How can an antibody grip a surface where negative charges, positive charges and nonpolar side chains lie close together? Each charge it buries needs a partner to replace the water it loses. That is the problem posed by this largely helical site on a YdhG-like domain-containing protein from Alphaproteobacteria.

Target: MGKSQTVEEFLSALSHRRIDDIRALRRILLGVDPGVSERIKWNAPSFCWAGDDRITMRLHPGDRLELILHRGVKTKDASTFRFVDPTGRIEWAAPDRGVVRINDPEADIEELVALAKAWFAATA

Starting antibody Fv: VH: EVKLLESGGGLVQPGGSQKLSCAASGFPFDLYRMSWVRQAPGKGLEWIGEIRAVSGSVNYTPSLKDKFIISRDNAKNTLYLQMSKVRSEDTALYYCARKRGYYIPYWGQGTTLTVSS VL: DIVMTQAAFSNPVTLGTSASISCRSSKSLLDSDRKYALYWYLQKPGQSPQLLIYQASKRNSGVPDRFSSSGSGTDFTLRISRVEAEDVGVYYCAQSREGTLTFGGGTKLEIK

Co-folded model of the target and the binder:
Amino acid sequence: MGKSQTVEEFLSALSHRRIDDIRALRRILLGVDPGVSERIKWNAPSFCWAGDDRITMRLHPGDRLELILHRGVKTKDASTFRFVDPTGRIEWAAPDRGVVRINDPEADIEELVALAKAWFAATA
Amino acid sequence: EVKLLESGGGLVQPGGSQKLSCAASGFPFDLYRMSWVRQAPGKGLEWIGEIRAVSGSVNYTPSLKDKFIISRDNAKNTLYLQMSKVRSEDTALYYCARKRGYYIPYWGQGTTLTVSS
Amino acid sequence: DIVMTQAAFSNPVTLGTSASISCRSSKSLLDSDRKYALYWYLQKPGQSPQLLIYQASKRNSGVPDRFSSSGSGTDFTLRISRVEAEDVGVYYCAQSREGTLTFGGGTKLEIK
């Protein structure tokens, strides 16, 4: 292992009870816009927009599956940042950092696409 | 627009086999659960089961659990219903359905299977 | 399994008046999200079923506001105000509380 993992290499090696949900969620997020890219960050799949990570999965501990909505690794001024949550599902840790618990991505496709589009637009 | 078109119905003898198809378009088929629902002549709706998009696992109505095989081919945007050893009570109109969460806003036109001796 | 019970027929109704269709489940349909896993479908003569109501009270897109649904626990009612000729058909309630979808037997609405 002398090089960076792709998301597919990471997922193929992952032991997680919700692997099929993780793969469905990945497919949904990549399908939001052709400009979305993916990489491994913080030991999880991360989805990049406008040059930086914006939505990153949280897969541990146990069978956890969450989306972390954020504005990248560098702290930014959030004093005027506002976001209208189209889902009502975001648990906010900061004005510009939220968590969404994922129960069944195949049941929530339209909701997840709307959320990701709005987040990418707000953080561009 | 979501479109679901069933095919493969027709006349089948008791004890025979049949495979129904549903061609899907207008949505990313490989992300959505799909279902089959049947309706015997003059009777109500009976849900057969659903198939997950990614795992391909199937949740059947318990009394129908060993009578049907639901499968899908995501590369062809096609849902299937396989039956073997059909009986007269399997005569019905068979609907393809796309789920949204736990309910069915999208239905096909149905294809009729007729089992006659 | 949860059994969904409907009368097979409603009383015939006069155009422009109200109709009510009842549905009873053998177990509570309240899920862990405090929402009811109850749905209403209409099948018009010769047509595929169409979704009218989801989550016991929410109208599907394109459904006129003269359709409404109420109820709780195990007892639910679909109400149609100002019945029109196009409302003729069979109305099915359905539940998804235990991971399977179960339909009631259907209630036929007839115009006098």
């Amino acid at each position: 292992m002398g090089k960076s993992q792709t998301v597919e290499e990471f997922l193929s090696a992952l032991s997680h009870r919700r692997i099929d949900d993780i793969r469905a969620l990945r497919r949904i997020l990549l399908g939001v816009d052709p400009g979305v890219s993916e990489r491994i960050k913080w030991n999880a799949p991360s989805f990049c927009w406008a040059g930086d990570d914006r939505i990153t999965m949280r897969l541990h501990p146990g069978d956890r599956l969450e989306l972390i909505l954020h504005r990248g690794v560098k702290t930014k001024d959030a004093s005027t940042f506002r976001f209208v949550d189209p889902t009502g599902r975001i648990e906010w840790a900061a004005p510009d950092r939220g968590v969404v618990r994922i129960n069944d991505p195949e049941a929530d496709i339209e909701e997840l696409v709307a959320l990701a589009k709005a987040w990418f637009a707000a953080t561009a | 627009e979501v479109k679901l078109l069933e095919s493969g119905g027709g006349l089948v003898q008791p004890g025979g086999s049949q495979k129904l198809s549903c061609a899907a378009s207008g949505f990313p088929f490989d992300l959505y659960r799909m279902s089959w629902v049947r309706q015997a002549p003059g009777k109500g709706l009976e849900w057969i089961g659903e198939i997950r998009a990614v795992s391909g696992s199937v949740n059947y109505t318990p009394s129908l659990k060993d009578k049907f095989i639901i499968s899908r081919d995501n590369a062809k945007n096609t849902l299937y219903l396989q039956m073997s050893k059909v009986r007269s009570e399997d005569t019905a109109l068979y609907y393809c359905a796309r789920k949204r969460g736990y309910y069915i806003p999208y239905w096909g036109q149905g294809t009729t299977l007729t089992v006659s001796s | 399994d949860i059994v969904m019970t409907q009368a097979a027929f409603s009383n015939p109704v006069t155009l422009g008046t109200s109709a009510s269709i009842s549905c009873r489940s053998s177990k509570s349909l309240l899920d862990s999200d405090r929402k009811y896993a109850l749905y209403w479908y209409l099948q018009k003569p010769g047509q595929s079923p169409q979704l009218l109501i989801y989550q016991a009270s929410k109208r599907n897109s394109g459904v006129p506001d003269r359709f409404s649904s109420s109820g709780s626990g195990t007892d639910f009612t679909l109400r149609i105000s100002r019945v029109e000729a196009e409302d003729v058909g069979v109305y099915y309630c359905a539940q998804s509380r235990e991971g399977t979808l179960t339909f009631g037997g259907g209630t036929k609405l007839e115009i006098k």

Residues are numbered sequentially along each chain. All structures and effects on binding come from a prediction model, with nothing measured. Each mutant is built on and compared with the template, the best design so far.

## Mutant 1

What does heavy-chain L31Y + Y102H do? L31 rests against target R27, I28 and I109, while Y102 grazes target D104.

The pair is predicted to stabilize the complex and becomes the template. Both residues keep their partners, and the tyrosine ring may cover its largely nonpolar patch better, though neither mutation is isolated. Elsewhere, heavy-chain R52 and S55 gain contacts with target D20, V54 shifts from target A24 to R27, and R98 loses its salt bridge to target E110.

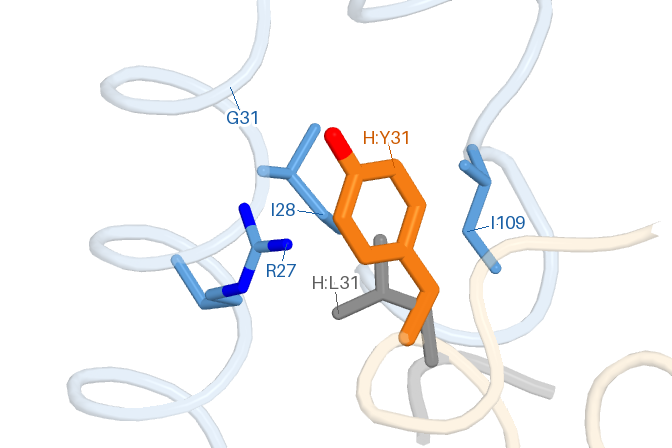
Heavy-chain L31Y beside target R27, I28, G31 and I109, with the old side chain gray, the new one orange and the target's residues blue. The close-ups each come from a single predicted structure, whose polar contacts are dashed; only those that persist from model to model count as bonds in the text.

## Mutant 2

How does heavy-chain R52Y + S55K + S57I + R100D fare? R52 forms salt bridges with target D21 and E106, both serines hydrogen-bond to target D20, and R100 touches target A107.

It ranks far lower, and the model cannot place it reliably. Removing an arginine and two hydroxyls from such acidic surroundings is a plausible cause.

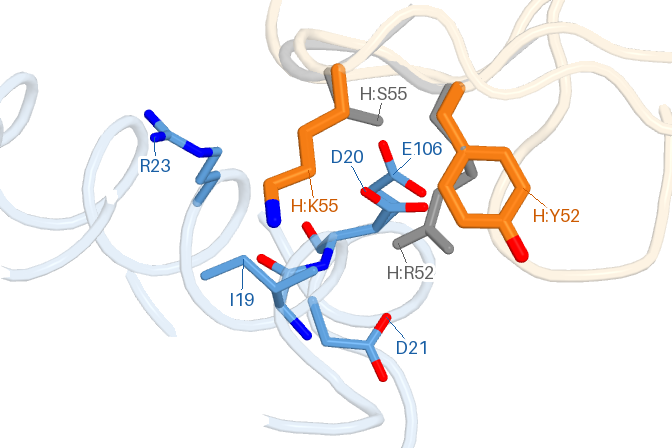
Heavy-chain R52Y + S55K overlaid on the template's pose, with target I19, D20, D21, R23 and E106.

## Mutant 3

What follows from heavy-chain D30Q + light-chain D33E? D30 pairs with target R27, and D33 hydrogen-bonds to target N103.

Binding is predicted to be much weaker. E33 keeps the hydrogen bond and packs against N103, but neutral Q30 only brushes R27, making the lost salt bridge the likelier cause.

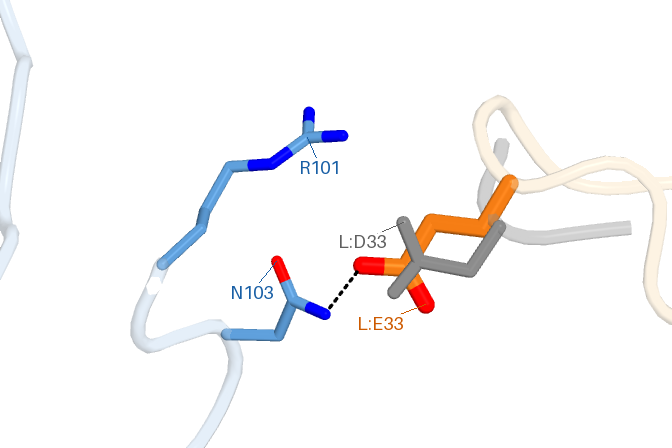
Light-chain D33E with target R101 and N103.

## Mutant 4

What about heavy-chain D30N + Y31K + G101R + light-chain D33I? D30 and Y31 meet target R27, G101 makes a backbone-to-backbone hydrogen bond with target E106, and D33 bonds to target N103.

The set is computed to be highly unfavorable, leaving the pose uncertain. It removes an acid and adds a positive charge beside R27, which may repel that arginine.

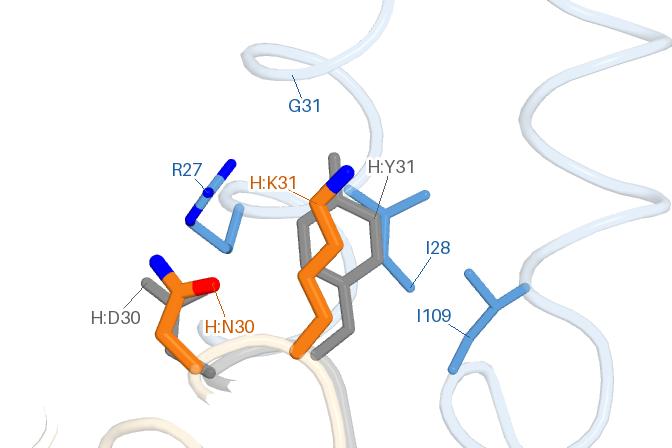
Heavy-chain Y31K + D30N overlaid on the template's pose, with target R27, I28, G31 and I109.

## Mutant 5

What does heavy-chain A53G + R100K bring? A53 hydrogen-bonds through its backbone to target E106, and R100 lies against target A107.

This mutant is predicted to bind more tightly and becomes the template. Both contacts persist, so they do not explain the gain. Glycine might let the loop settle more easily against E106.

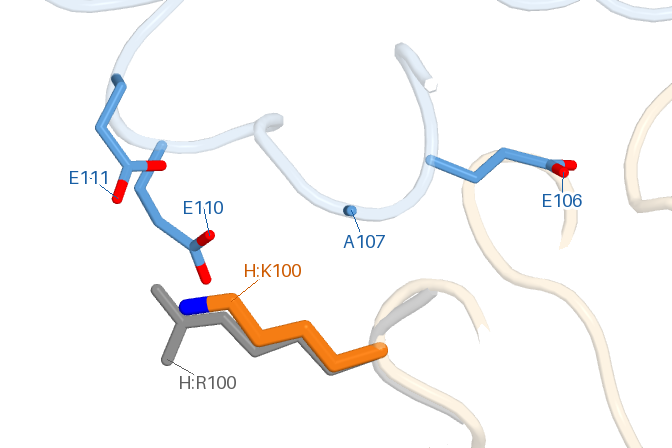
Heavy-chain R100K with target E106, A107, E110 and E111.

## Mutant 6

How does heavy-chain G53A + V54T + K100R + H102R compare? G53 bonds to target E106, V54 packs against target R23 and R27, K100 touches target A107, and H102 grazes target D104.

It is expected to hurt considerably. These contacts survive and two hydrogen bonds to the target appear, although heavy-chain R33 stops packing against E106. The contacts offer little explanation, but the mutant undoes the previous gain and puts a hydroxyl where valine meets the arginines.

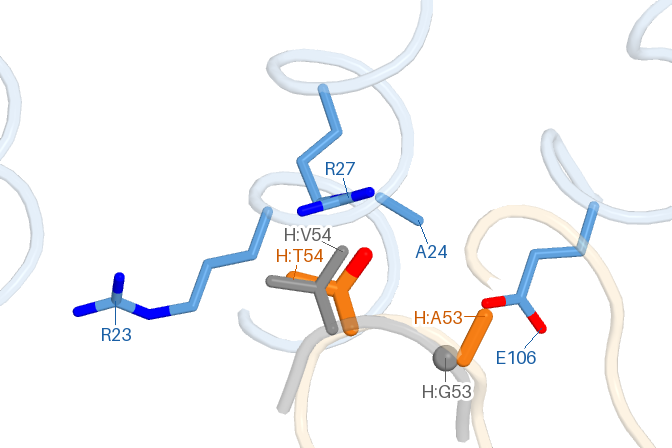
Heavy-chain V54T + G53A with target R23, A24, R27 and E106.

## Mutant 7

What happens with light-chain D33E + R34G? In this template D33 contacts target N103 and forms a salt bridge with target R101, while R34 has no lasting partner.

The ranking is essentially unchanged, and the template stays. E33 holds N103 but loses R101, suggesting that this bridge is dispensable.

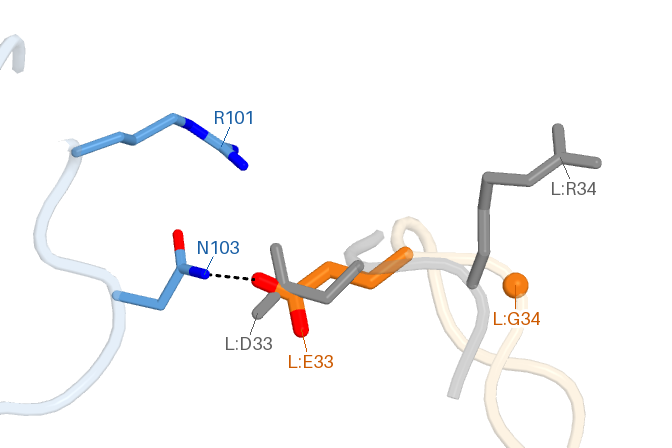
Light-chain D33E + R34G with target R101 and N103.

## Mutant 8

Where does heavy-chain R33W + G53V lead? R33 forms salt bridges with target D104 and E106, and the G53 backbone also bonds to E106.

The pair is predicted to destabilize the complex severely, and no dependable pose emerges. Tryptophan cannot balance the two acids, and valine may crowd the backbone contact.

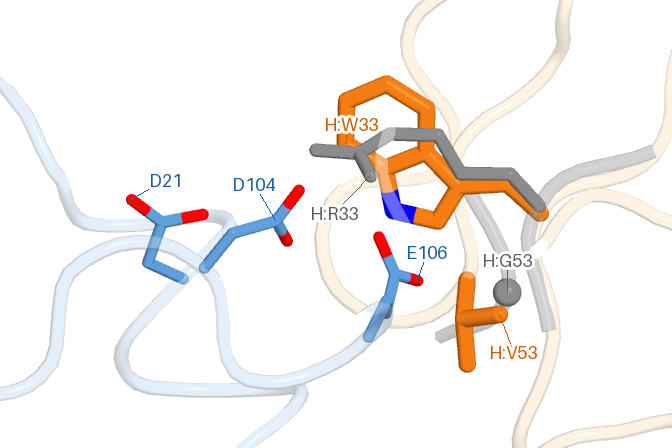
Heavy-chain R33W + G53V overlaid on the template's pose, with target D21, D104 and E106.

## Mutant 9

What comes of heavy-chain H102S + P105D + light-chain D33E + S96G? H102 grazes target D104, D33 contacts target R101 and N103, and P105 and S96 have no steady partners.

The mutant ranks higher and becomes the template. E33 keeps only N103, and the other three make no sustained target contact. The benefit is unexplained, though altered loop shape is possible.

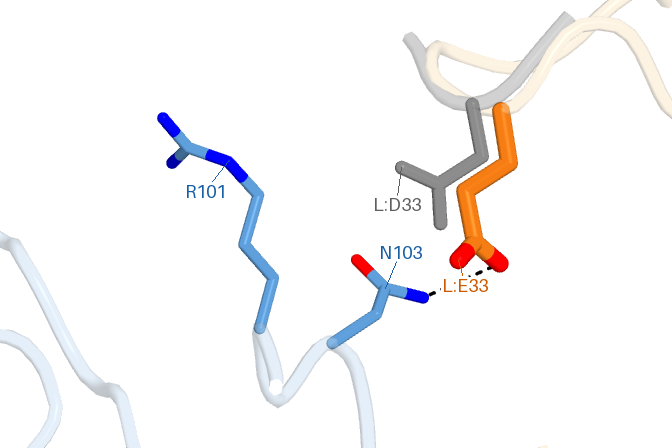
Light-chain D33E with target R101 and N103.

## Mutant 10

What is the effect of heavy-chain Y31F + R33L? Y31 covers target R27, I28 and I109, and R33 bridges target D104 and E106.

Much weaker binding is predicted, with no trustworthy pose. Phenylalanine retains the ring, so losing the arginine's charge seems the larger problem.

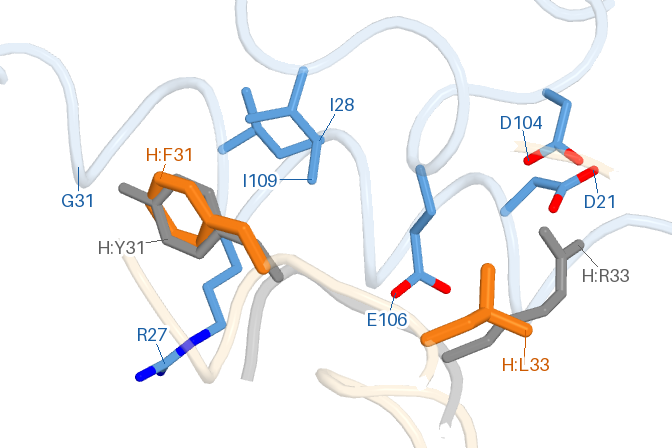
Heavy-chain Y31F + R33L with target D21, R27, I28, G31, D104, E106 and I109.

## Mutant 11

How does heavy-chain R52S + K100R perform? R52 packs against target D20 and pairs with target D21 and E106, while K100 touches target A107.

It ranks far lower. S52 scarcely reaches E106, and heavy-chain V54 loses target R23. R100 adds a salt bridge to target E110, which apparently cannot repay the two lost at position 52.

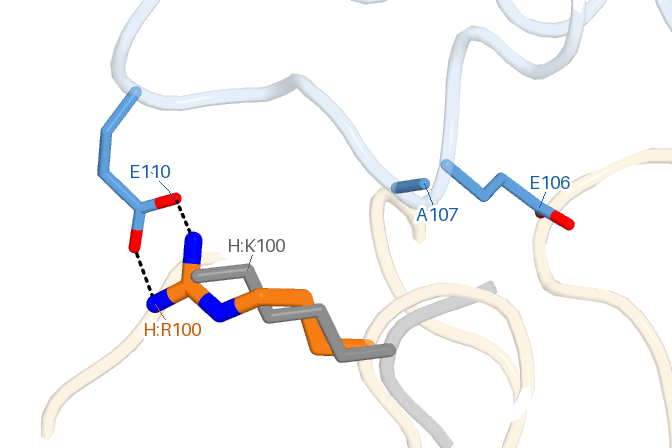
Heavy-chain K100R with target E106, A107 and E110.

## Mutant 12

What about heavy-chain Y31Q + R33M + R52K + G101Y? Y31 covers the patch around target I28, and the other three all engage target E106.

This is computed to be strongly unfavorable, and its placement is uncertain. Disturbing three partners of E106 at once probably contributes, though no single mutation can be blamed.

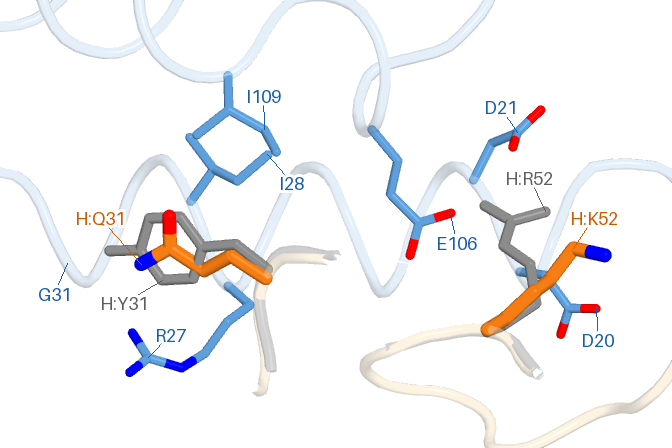
Heavy-chain Y31Q + R52K overlaid on the template's pose, with target D20, D21, R27, I28, G31, E106 and I109.

## Mutant 13

What does heavy-chain G53R + V54L do? G53 bonds to target E106, and V54 sits against target R23 and R27.

The pair is expected to hurt badly, and the model finds no convincing pose. Even with acids nearby to attract arginine, this loop may lack room for larger side chains.

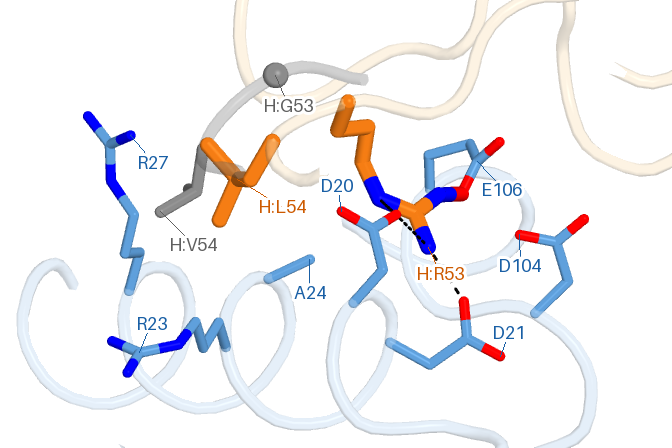
Heavy-chain G53R + V54L with target D20, D21, R23, A24, R27, D104 and E106.

## Mutant 14

How does heavy-chain R52K + V54E + K100I + light-chain E33Q fare? R52 bridges target D21 and E106, V54 meets target R23 and R27, K100 touches target A107, and E33 bonds to target N103.

The complex is predicted to be greatly destabilized, with its geometry unresolved. Lysine may not span two acids as arginine's forked tip can, and glutamate gives up valine's nonpolar packing.

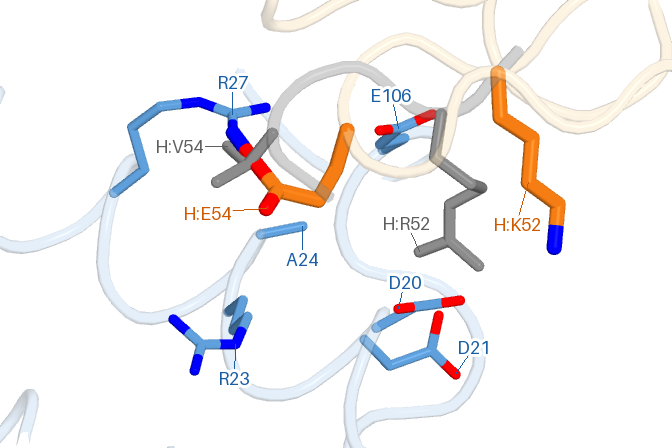
Heavy-chain V54E + R52K with target D20, D21, R23, A24, R27 and E106.

## Mutant 15

What follows from heavy-chain D30E + Y31L + G53A + light-chain Y36E? D30 pairs with target R27, Y31 covers the adjoining patch, G53 bonds to target E106, and Y36 has no steady partner.

It is predicted to bind more weakly. L31 and A53 keep their contacts, but E30 loses R27 despite its charge, and E36 finds no partner. Side-chain length may matter at position 30, although two earlier mutations are also reversed.

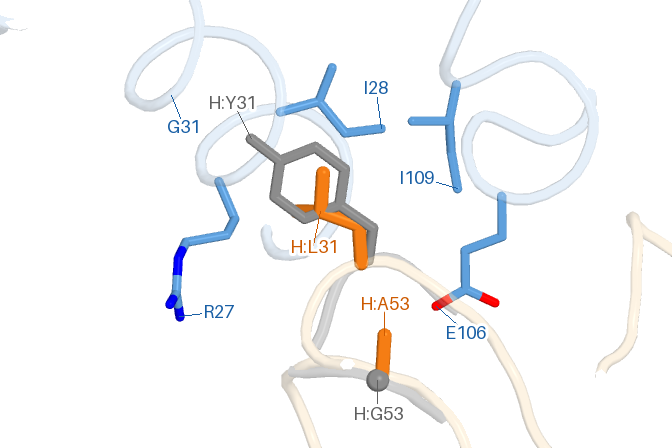
Heavy-chain Y31L + G53A with target R27, I28, G31, E106 and I109.

## Mutant 16

What results from heavy-chain D30G + Y31N + R33M + light-chain E33L? D30 and Y31 meet target R27, R33 bridges target D104 and E106, and E33 bonds to target N103.

It ranks far lower and cannot be positioned with confidence. Losing charge pairs and aromatic packing together is the likely reason.

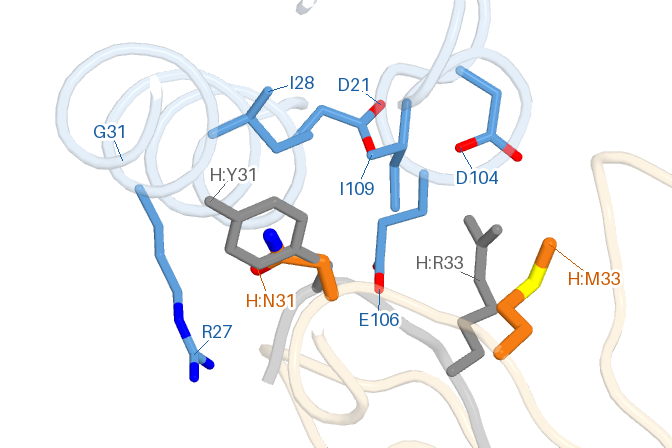
Heavy-chain Y31N + R33M overlaid on the template's pose, with target D21, R27, I28, G31, D104, E106 and I109.

## What this target asks for

Mutant 9 is the best overall, ranking far above the start with a confidently predicted interface. It carries heavy-chain L31Y + A53G + R100K + Y102S + P105D and light-chain D33E + S96G.

Final design: VH: EVKLLESGGGLVQPGGSQKLSCAASGFPFDYYRMSWVRQAPGKGLEWIGEIRGVSGSVNYTPSLKDKFIISRDNAKNTLYLQMSKVRSEDTALYYCARKKGSYIDYWGQGTTLTVSS VL: DIVMTQAAFSNPVTLGTSASISCRSSKSLLDSERKYALYWYLQKPGQSPQLLIYQASKRNSGVPDRFSSSGSGTDFTLRISRVEAEDVGVYYCAQGREGTLTFGGGTKLEIK

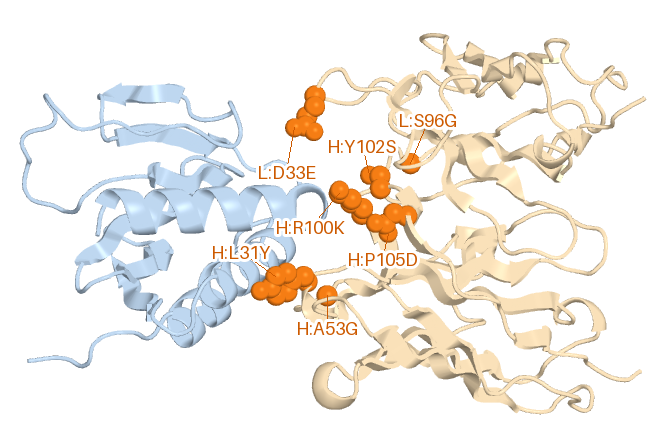
The final complex, with the target pale blue, the binder pale orange and side chains that differ from the start as orange spheres.

The predictions favor heavy-chain arginines at 33 and 52 to meet target D21, D104 and E106. Heavy-chain glycines at 53 and 101 add backbone bonds to E106, while serines at 55 and 57 bond to target D20. Around target R27, the preferred heavy-chain residues are aspartate at 30, tyrosine at 31, which also covers target I28 and I109, and valine at 54. Heavy-chain Y32 and K100 pack against target I109 and A107, and either acid at light-chain 33 reaches target N103.

Because the mutations come in groups, individual preferences remain inferences. Taken together, the predictions argue against replacing either central arginine, changing heavy-chain D30 even to glutamate, enlarging heavy-chain 53 and 54, or trading the central salt bridges for one at the edge.